Mutations in a minibinder against a TNase-like protein

The target is a TNase-like domain-containing protein from a Nitrospirota bacterium.

Target sequence: MTYAVILSAALVGLMSGCATASARVPVTPSTPPTFLGEVVGVHDGDSITVLARGIKEKIRLMGIDCPETDQPFGEAATLATTRLALHQTVTVTNMGRDRYHRLLGEIVLSDQRILNHELVREGACWWYHVYAPHNTTLQALETDARTLKRGLWADPAPTPPWEWRKQKK

Starting binder sequence: SFEEALKILFYQFGWAFADDNPEMVEKFFKGELDEEGLKELVRKFLEYLKDKYPDDPDAQEAMKELEEFLNQ

The two are predicted to dock like this:
Amino acid sequence: MTYAVILSAALVGLMSGCATASARVPVTPSTPPTFLGEVVGVHDGDSITVLARGIKEKIRLMGIDCPETDQPFGEAATLATTRLALHQTVTVTNMGRDRYHRLLGEIVLSDQRILNHELVREGACWWYHVYAPHNTTLQALETDARTLKRGLWADPAPTPPWEWRKQKK
Amino acid sequence: SFEEALKILFYQFGWAFADDNPEMVEKFFKGELDEEGLKELVRKFLEYLKDKYPDDPDAQEAMKELEEFLNQ
């Protein structure tokens, strides 16, 4: 069992200091479930860096998939995330970590909007239905963006990022 | 549960796998796989990990857990 979720042994610890009866706490998540930080970097539409508690946390925006930086609308997605989030104090909802130490998260902006939602609402990014099939809010926001031909949906046949990534293999 | 642990493994290792197997992975996240479908997904993901991350200690631990699931 490589990570704490795979390790099923969750145990409130002994406080005596001589115990071997496993004072084990699940190792994940070690990061708080929510925290405040400042967005100090935007790497692409769905990847940001948040400075919190003296630590730079790389965050992958959960439930969405933005055009790659070398893909049509990739720069537009990066600019949308930059406009909405850069230099703002945000609340991060921690939903796990990937192998590259990015937090998988939802970002609540200072005006209480959710960055993940706004990117889909304005047609900057796709709802990532494979990993978030039950997110009916993202589904509805994408449907609206398609209907109103916002952002990338002005293209009648845009390539999804997951298809774009396959072409580059 | 195993399903919850498997979601974590997909977050950790499964992004490219999901690009190649979107229908199975989507059904898994929807909770729509039956027992045989879940086993098929686990077999495919196990083979993917063996191919992609043969020497990664974290992936090796994940493979061990997936093998245990398949053998119960």
């Amino acid at each position: 069992m490589t990570y704490a979720v795979i390790l099923s042994a969750a145990l409130v610890g002994l406080m005596s200091g001589c115990a071997t009866a496993s004072a084990r706490v699940p190792v994940t998540p070690s990061t708080p479930p929510t925290f405040l930080g400042e967005v100090v970097g935007v790497h692409d539409g769905d990847s940001i860096t948040v400075l919190a508690r003296g630590i730079k946390e790389k965050i992958r925006l959960m439930g969405i998939d933005c055009p790659e930086t070398d893909q049509p609308f990739g720069e537009a997605a990066t600019l949308a995330t930059t406009r909405l989030a850069l230099h703002q104090t945000v609340t991060v909802t921690n939903m796990g970590r990937d192998r590259y130490h990015r937090l998988l998260g939802e970002i609540v902006l200072s005006d209480q909007r959710i960055l993940n939602h706004e990117l889909v609402r304005e047609g900057a990014c796709w709802w990532y239905h494979v990993y978030a099939p039950h997110n009916t809010t993202l589904q509805a926001l994408e449907t609206d963006a398609r209907t109103l031909k916002r952002g990338l949906w002005a293209d009648p046949a845009p390539t999804p990022p997951w298809e774009w990534r396959k072409q580059k293999k | 549960s195993f399903e919850e642990a498997l979601k974590i493994l997909f977050y950790q290792f499964g992004w490219a796998f999901a690009d190649d197997n979107p229908e199975m992975v989507e059904k898994f996240f929807k909770g729509e796989l039956d027992e045989e479908g879940l086993k098929e997904l686990v077999r495919k993901f196990l083979e993917y990990l063996k191919d992609k991350y043969p020497d990664d200690p974290d992936a090796q631990e994940a493979m061990k857990e997936l093998e245990e699931f398949l053998n119960q």

All structures and outcomes here come from computational prediction of the complex and its interface, not from measurement.

The first mutant combines D58E and E61K in the binder's fifth helix, where neither Asp58 nor Glu61 steadily touches the target. The pair likely makes the binder neither tighter nor looser than the starting design, which remains the current lead. The new side chains also find no lasting partner, which probably explains the indifference, although binder Trp15 adds a contact with target Leu104.

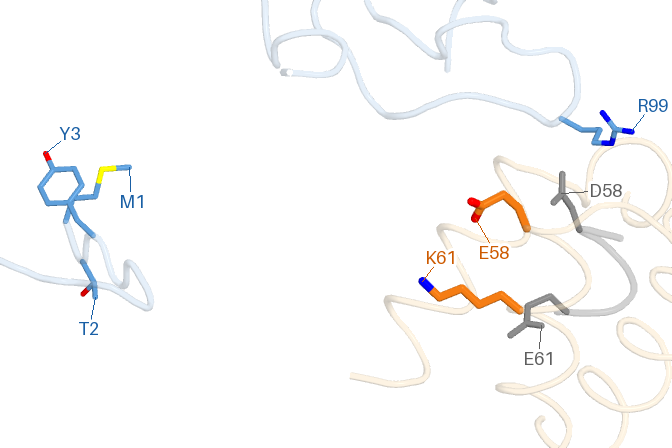
D58E and E61K with target Met1, Thr2, Tyr3 and Arg99, showing old side chains in gray, new ones in orange and target residues in blue. Dashes in these pictures mark polar contacts in a single prediction; the description keeps to bonds found in a majority of the models.

F13W changes a residue in the binder's first helix that rests against target Arg99. With F13W, the binder is predicted to grip the target about the same, and the mutation is not kept. Tryptophan meets the same arginine, so the larger ring apparently adds little.

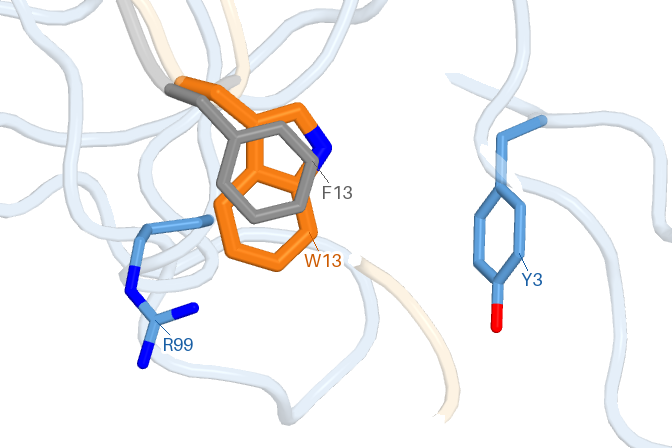
F13W with target Tyr3 and Arg99.

A16R lies in the binder's second helix, where Ala16 just grazes target Lys169. It is expected to leave a weaker binder and is dropped. No reliable pose emerges, but a long cation near target Lys169 and Arg165 could cause both repulsion and crowding.

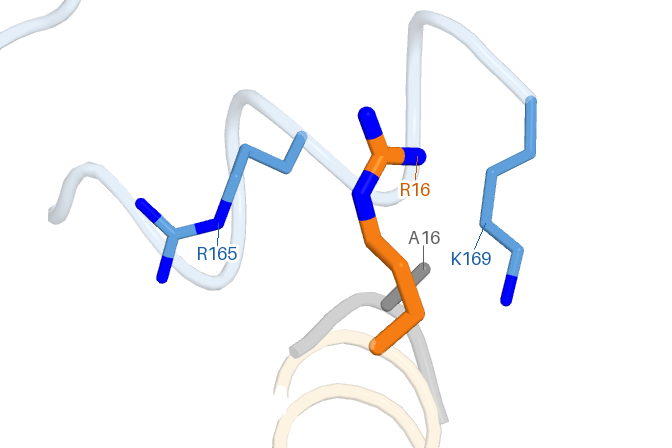
A16R with target Arg165 and Lys169.

F29M and K30W alter the binder's third helix. Phe29 lies against target Tyr131 and Pro133, while Lys30 touches Pro133 and His134 and hydrogen-bonds to the latter through its backbone. According to the prediction, this mutant binds much worse than the current lead. Its placement is uncertain, and either the lost ring at 29 or the added bulk at 30 could be responsible.

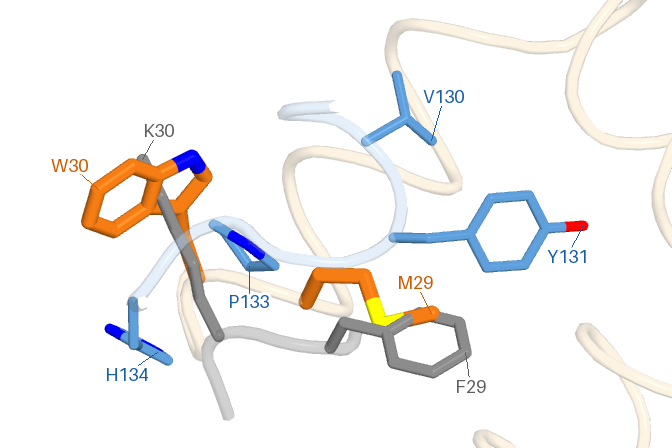
F29M and K30W with target Val130, Tyr131, Pro133 and His134.

Next E61K appears alone, replacing a binder glutamate with no stable target contact. Its predicted effect on complex formation is negligible, so the current lead stands. Lysine finds no partner either, suggesting that charge matters little here.

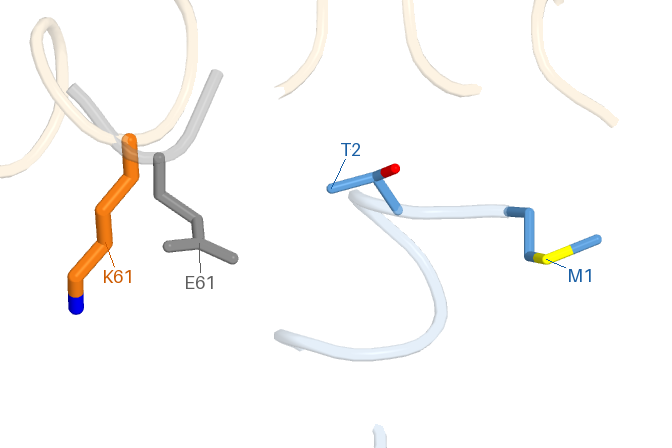
E61K with target Met1 and Thr2.

W15Y, K30A and D58E come together. Trp15, in the binder's second helix, touches target Arg60, Tyr128 and Tyr131; Lys30 meets target Pro133 and His134; Asp58 has no steady partner. The trio likely makes a tighter binder, and this mutant becomes the current lead.

Binder Tyr15 retains both target tyrosines, and Ala30 preserves the contacts of lysine, whose long side chain therefore seems dispensable. Glu58 hydrogen-bonds to target His101. Elsewhere, binder Gln12 trades its backbone bond with target Arg99 for contact with Asp98, and binder Glu26 leaves target His129. A better-fitting ring at 15 may help, but no single mutation can be credited.

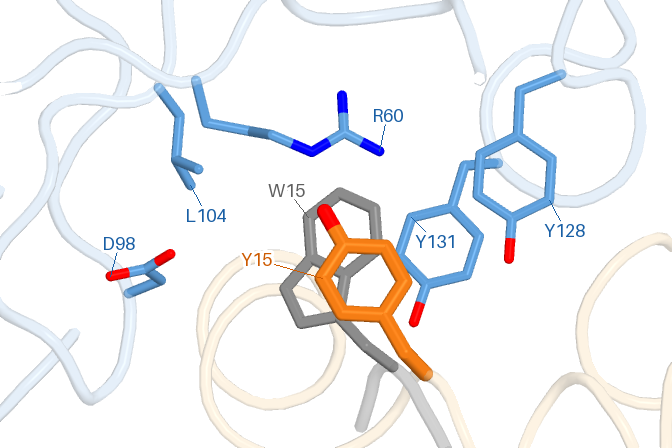
W15Y with target Arg60, Asp98, Leu104, Tyr128 and Tyr131.

F10I affects the binder's first helix, where Phe10 both rests on target Tyr131 and forms a backbone hydrogen bond to it. With F10I, the modelled grip is far worse, and the mutation is discarded. The pose becomes unreliable. Isoleucine, shorter and branched near the backbone, probably cannot supply the ring's packing or hold that bond in place.

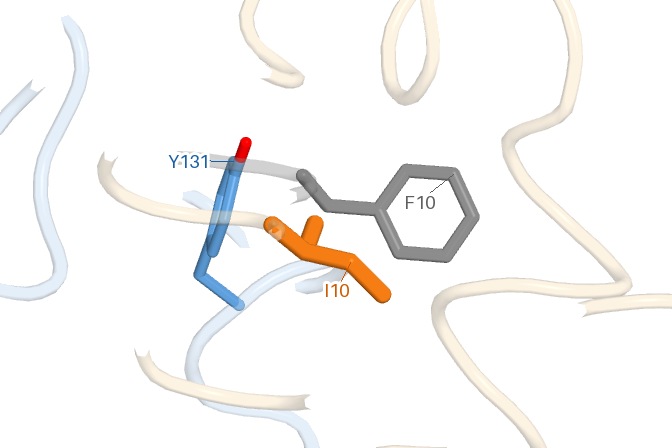
F10I with target Tyr131.

D19R and D56W replace two binder aspartates. Asp19, in the second helix, forms a salt bridge with target Arg165 and touches Trp162 and Lys166; Asp56, in a loop, pairs with target Arg99. The mutations are predicted to leave a much weaker binder. No dependable pose results. Both salt bridges are forfeited and a positive charge is put beside a basic helix, though the share of each mutation is unknown.

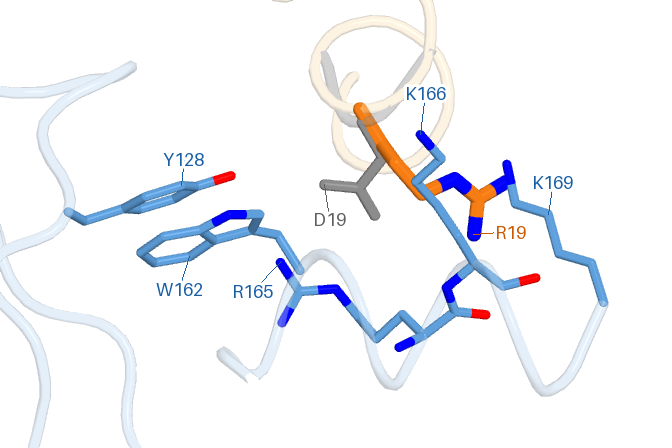
D19R laid onto the earlier design's pose, with target Tyr128, Trp162, Arg165, Lys166 and Lys169.

Another mutant carries I8M, A30K and E65Q. Ile8, in the binder's first helix, touches target Ile6; Ala30 meets target Pro133 and His134; Glu65, in the fifth helix, has no steady contact in this design. According to the prediction, it binds worse than the current lead, which is retained.

The pose shifts, and binder Met8 leaves target Ile6 to brush Met95 and Gly96. Lys30 reproduces alanine's contacts, Gln65 makes none, and Gln12 regains its backbone bond to target Arg99. Losing the Ile6 contact is a plausible cost, but it is not isolated.

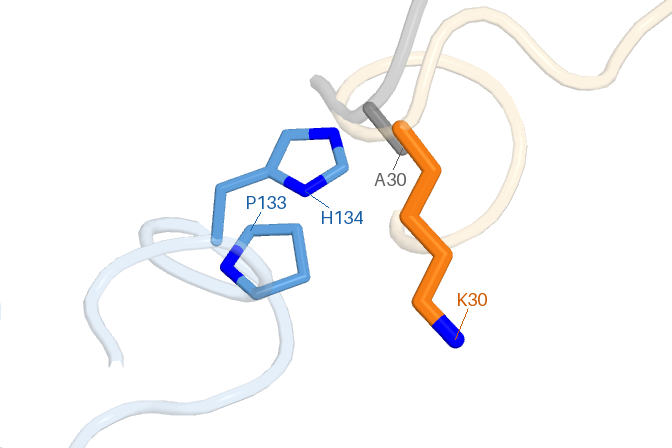
A30K with target Pro133 and His134.

F13E returns to the binder phenylalanine that lies against target Arg99. The predicted consequence for complex formation is a gain, and F13E joins the current lead. One might expect a salt bridge to the arginine, but Glu13 instead hydrogen-bonds to target Tyr3.

The binder shifts: Leu9 also reaches target Tyr3, Gln12 recovers its backbone bond with Arg99, and Tyr15 meets Arg60, while Asp19 loses its packing on Lys166 and Ala30 its packing on His134. Since tryptophan made no difference, the benefit probably comes from the polar contact and the reseating that accompanies it.

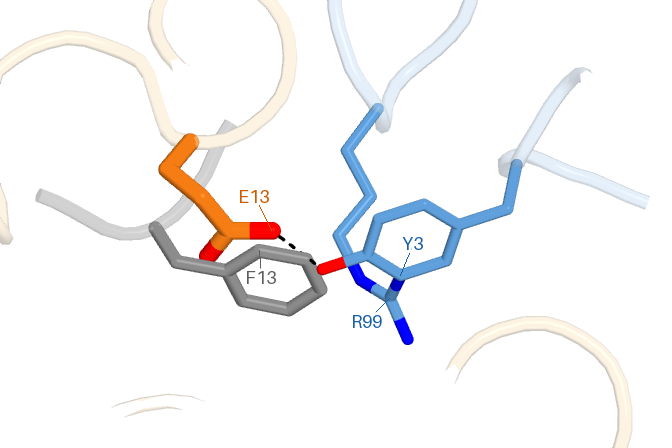
F13E with target Tyr3 and Arg99.

Y48D and E65Q fall in the binder's fourth and fifth helices. Tyr48 has no steady target contact, and Glu65 now touches target Leu7. The pair likely makes the binder far looser and is dropped. Gln65 reaches target Leu7 and Leu11, and Asp48 has no partner, but binder Tyr15 loses its contacts with target Ile64 and Asp65, and binder Val25 leaves Tyr131. Aspartate may disturb the binder's own core, although neither mutation is tested alone.

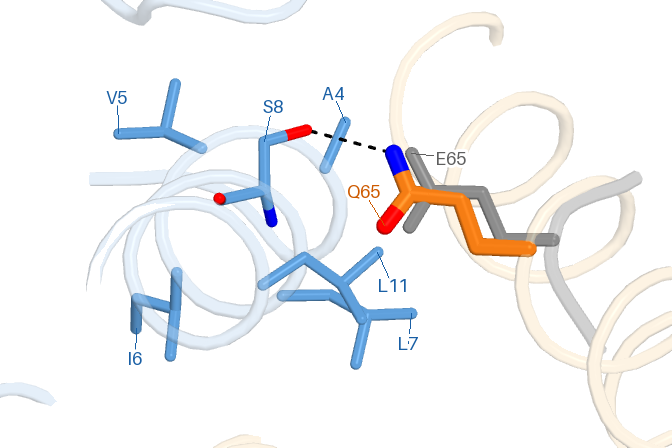
E65Q with target Ala4, Val5, Ile6, Leu7, Ser8 and Leu11.

I8P replaces the binder isoleucine that touches target Ile6. With I8P, the binder is expected to grip much worse, so the current lead stays. Pro8 makes no steady contact, and binder Glu58 loses hydrogen bonds to the backbone of target Met1 and Thr2. Proline lacks the amide hydrogen a helix needs and probably distorts the first helix.

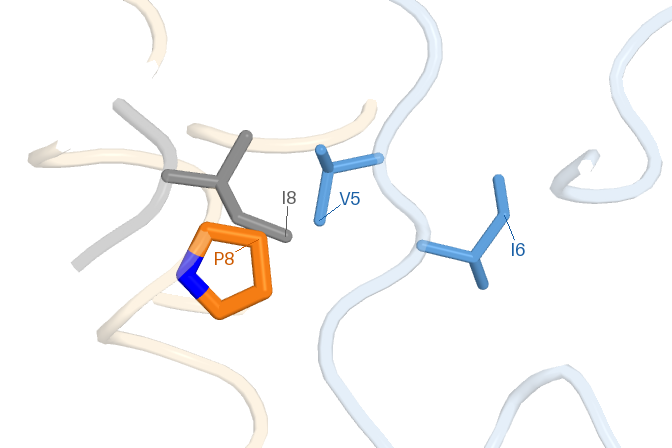
I8P with target Val5 and Ile6.

Y15M and A30P are made together. Binder Tyr15 now hydrogen-bonds to target Arg60 and the Ile64 backbone while nestling among Arg60, Asp65, Tyr128, Tyr131 and Arg165. Binder Ala30 touches target Pro133 and bonds to His134 through its backbone. The pair leaves a far weaker binder in the prediction, with no trustworthy pose. Methionine has neither ring nor hydroxyl, and proline may bend the third helix; either could suffice.

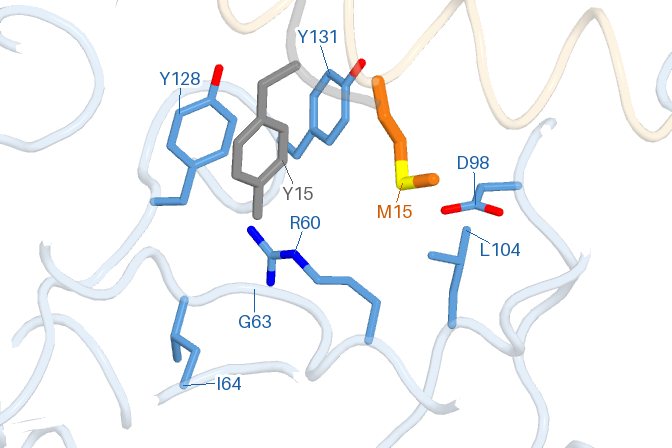
Y15M laid onto the earlier design's pose, with target Arg60, Gly63, Ile64, Asp98, Leu104, Tyr128 and Tyr131.

F29H and D56S alter the binder ring on target Tyr131 and Pro133 and the aspartate paired with target Arg99. According to the prediction, the mutant binds much worse than the current lead. It cannot be placed with confidence. Histidine is smaller and more polar than phenylalanine, and serine cannot form a salt bridge, so both may contribute.

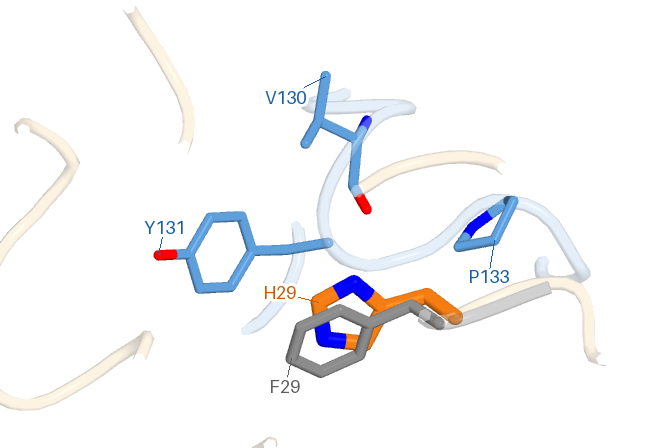
F29H with target Val130, Tyr131 and Pro133.

Y11N changes a tyrosine in the binder's first helix that sits against target Met62, Leu104 and Tyr131. The computed effect on complex formation is a large loss, and the mutation is dropped. No convincing pose remains, probably because a small polar amide cannot cover this hydrophobic patch.

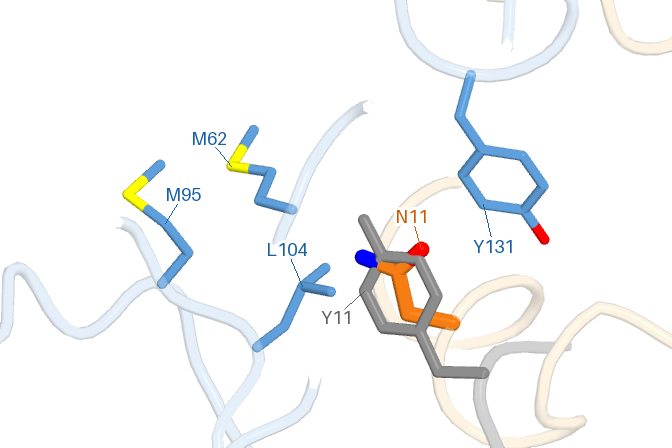
Y11N with target Met62, Met95, Leu104 and Tyr131.

F29L changes only the binder ring lying on target Tyr131 and Pro133. It likely makes the binder much looser and is not kept. The pose is again uncertain. Leucine is hydrophobic too, so the site seems to need phenylalanine's size and flat face, consistent with the methionine and histidine mutants.

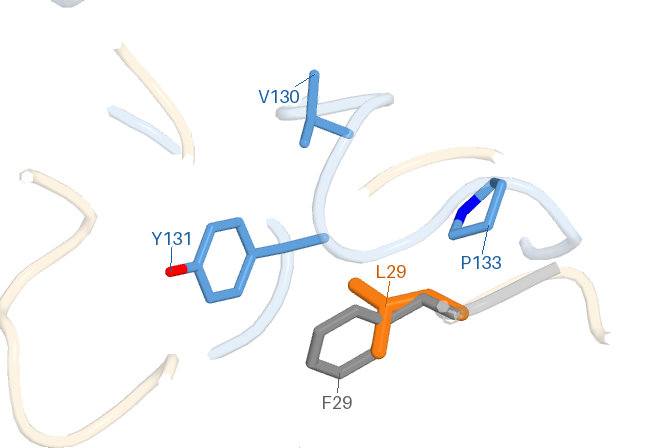
F29L with target Val130, Tyr131 and Pro133.

D19F replaces the binder aspartate that now pairs with target Arg165, hydrogen-bonds to Tyr128, touches Trp162 and makes a backbone bond to Lys166. With D19F, the predicted grip is far worse, and the current lead is unchanged. No reliable pose is found. A ring cannot replace the carboxylate's polar bonds, so this mutant, like the one carrying D19R, suggests that the site wants an acid.

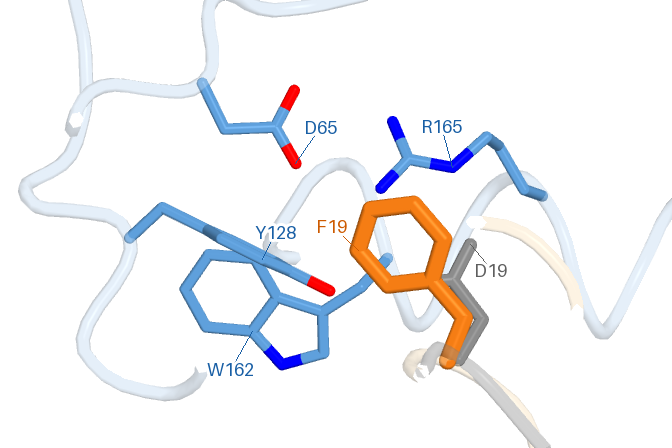
D19F laid onto the earlier design's pose, with target Asp65, Tyr128, Trp162 and Arg165.

I8Q and P22Q introduce two glutamines. Binder Ile8 touches target Ile6, and Pro22, in the binder's third helix, barely reaches target Val130. The pair is predicted to leave a stronger binder, and both mutations are carried forward. Gln8 keeps the Ile6 contact that methionine and proline lost, and Gln22 settles against Val130, while binder Glu58 gives up a bond to the backbone of target Thr2. Glutamine suits helices and reaches farther than proline, which may help, but the credit cannot be divided.

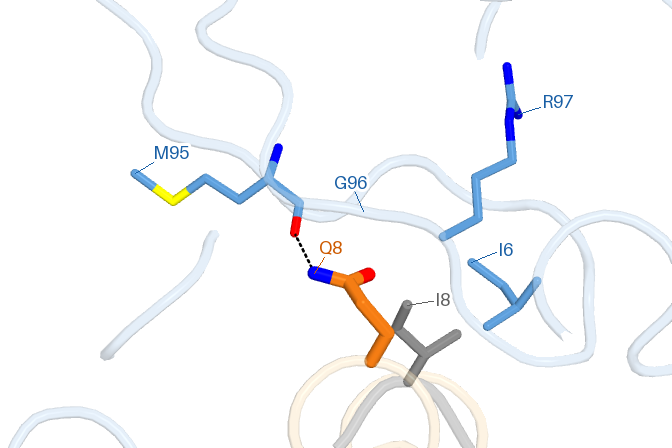
I8Q with target Ile6, Met95, Gly96 and Arg97.

This mutant is the best design overall. It carries I8Q, F13E, W15Y, P22Q, K30A and D58E, has a confidently modelled interface, and is predicted to bind far better than the starting design.

Final binder sequence: SFEEALKQLFYQEGYAFADDNQEMVEKFFAGELDEEGLKELVRKFLEYLKDKYPDDPEAQEAMKELEEFLNQ

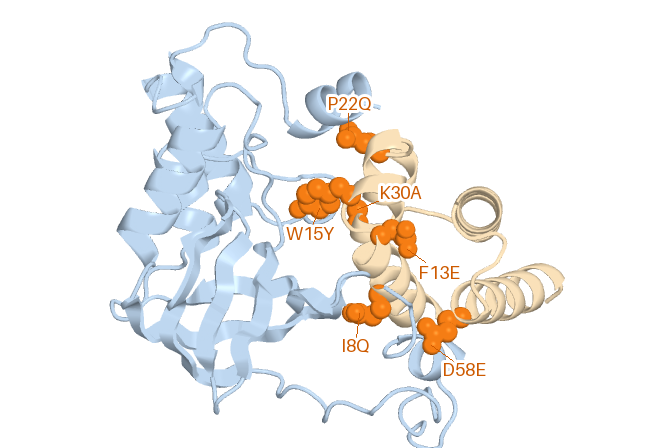
The whole final complex, with the target in pale blue, the binder in pale orange and side chains that differ from the start as orange spheres.

The predictions favor a binder that surrounds target Tyr131 with aromatic rings: Phe10, Tyr11 extending to Met62 and Leu104, and Phe29 extending to Pro133. Single mutations support all three. Binder Tyr15 adds a ring and polar bonds near target Arg60 and Ile64, though it was never changed alone. The models also favor acids on the binder, with Asp19 facing target Arg165 and Glu13 bonding to Tyr3; the untested Asp20 pairs with target Lys169.

More tentatively, they favor glutamines at binder positions 8 and 22, against target Ile6 and Val130. Alanine suffices at 30, and 61 accepts either charge. They disfavor nonaromatic replacements at 10, 11 and 29, loss of the acid at 19, arginine at 16 near the target's basic residues, and proline within the binder's first helix.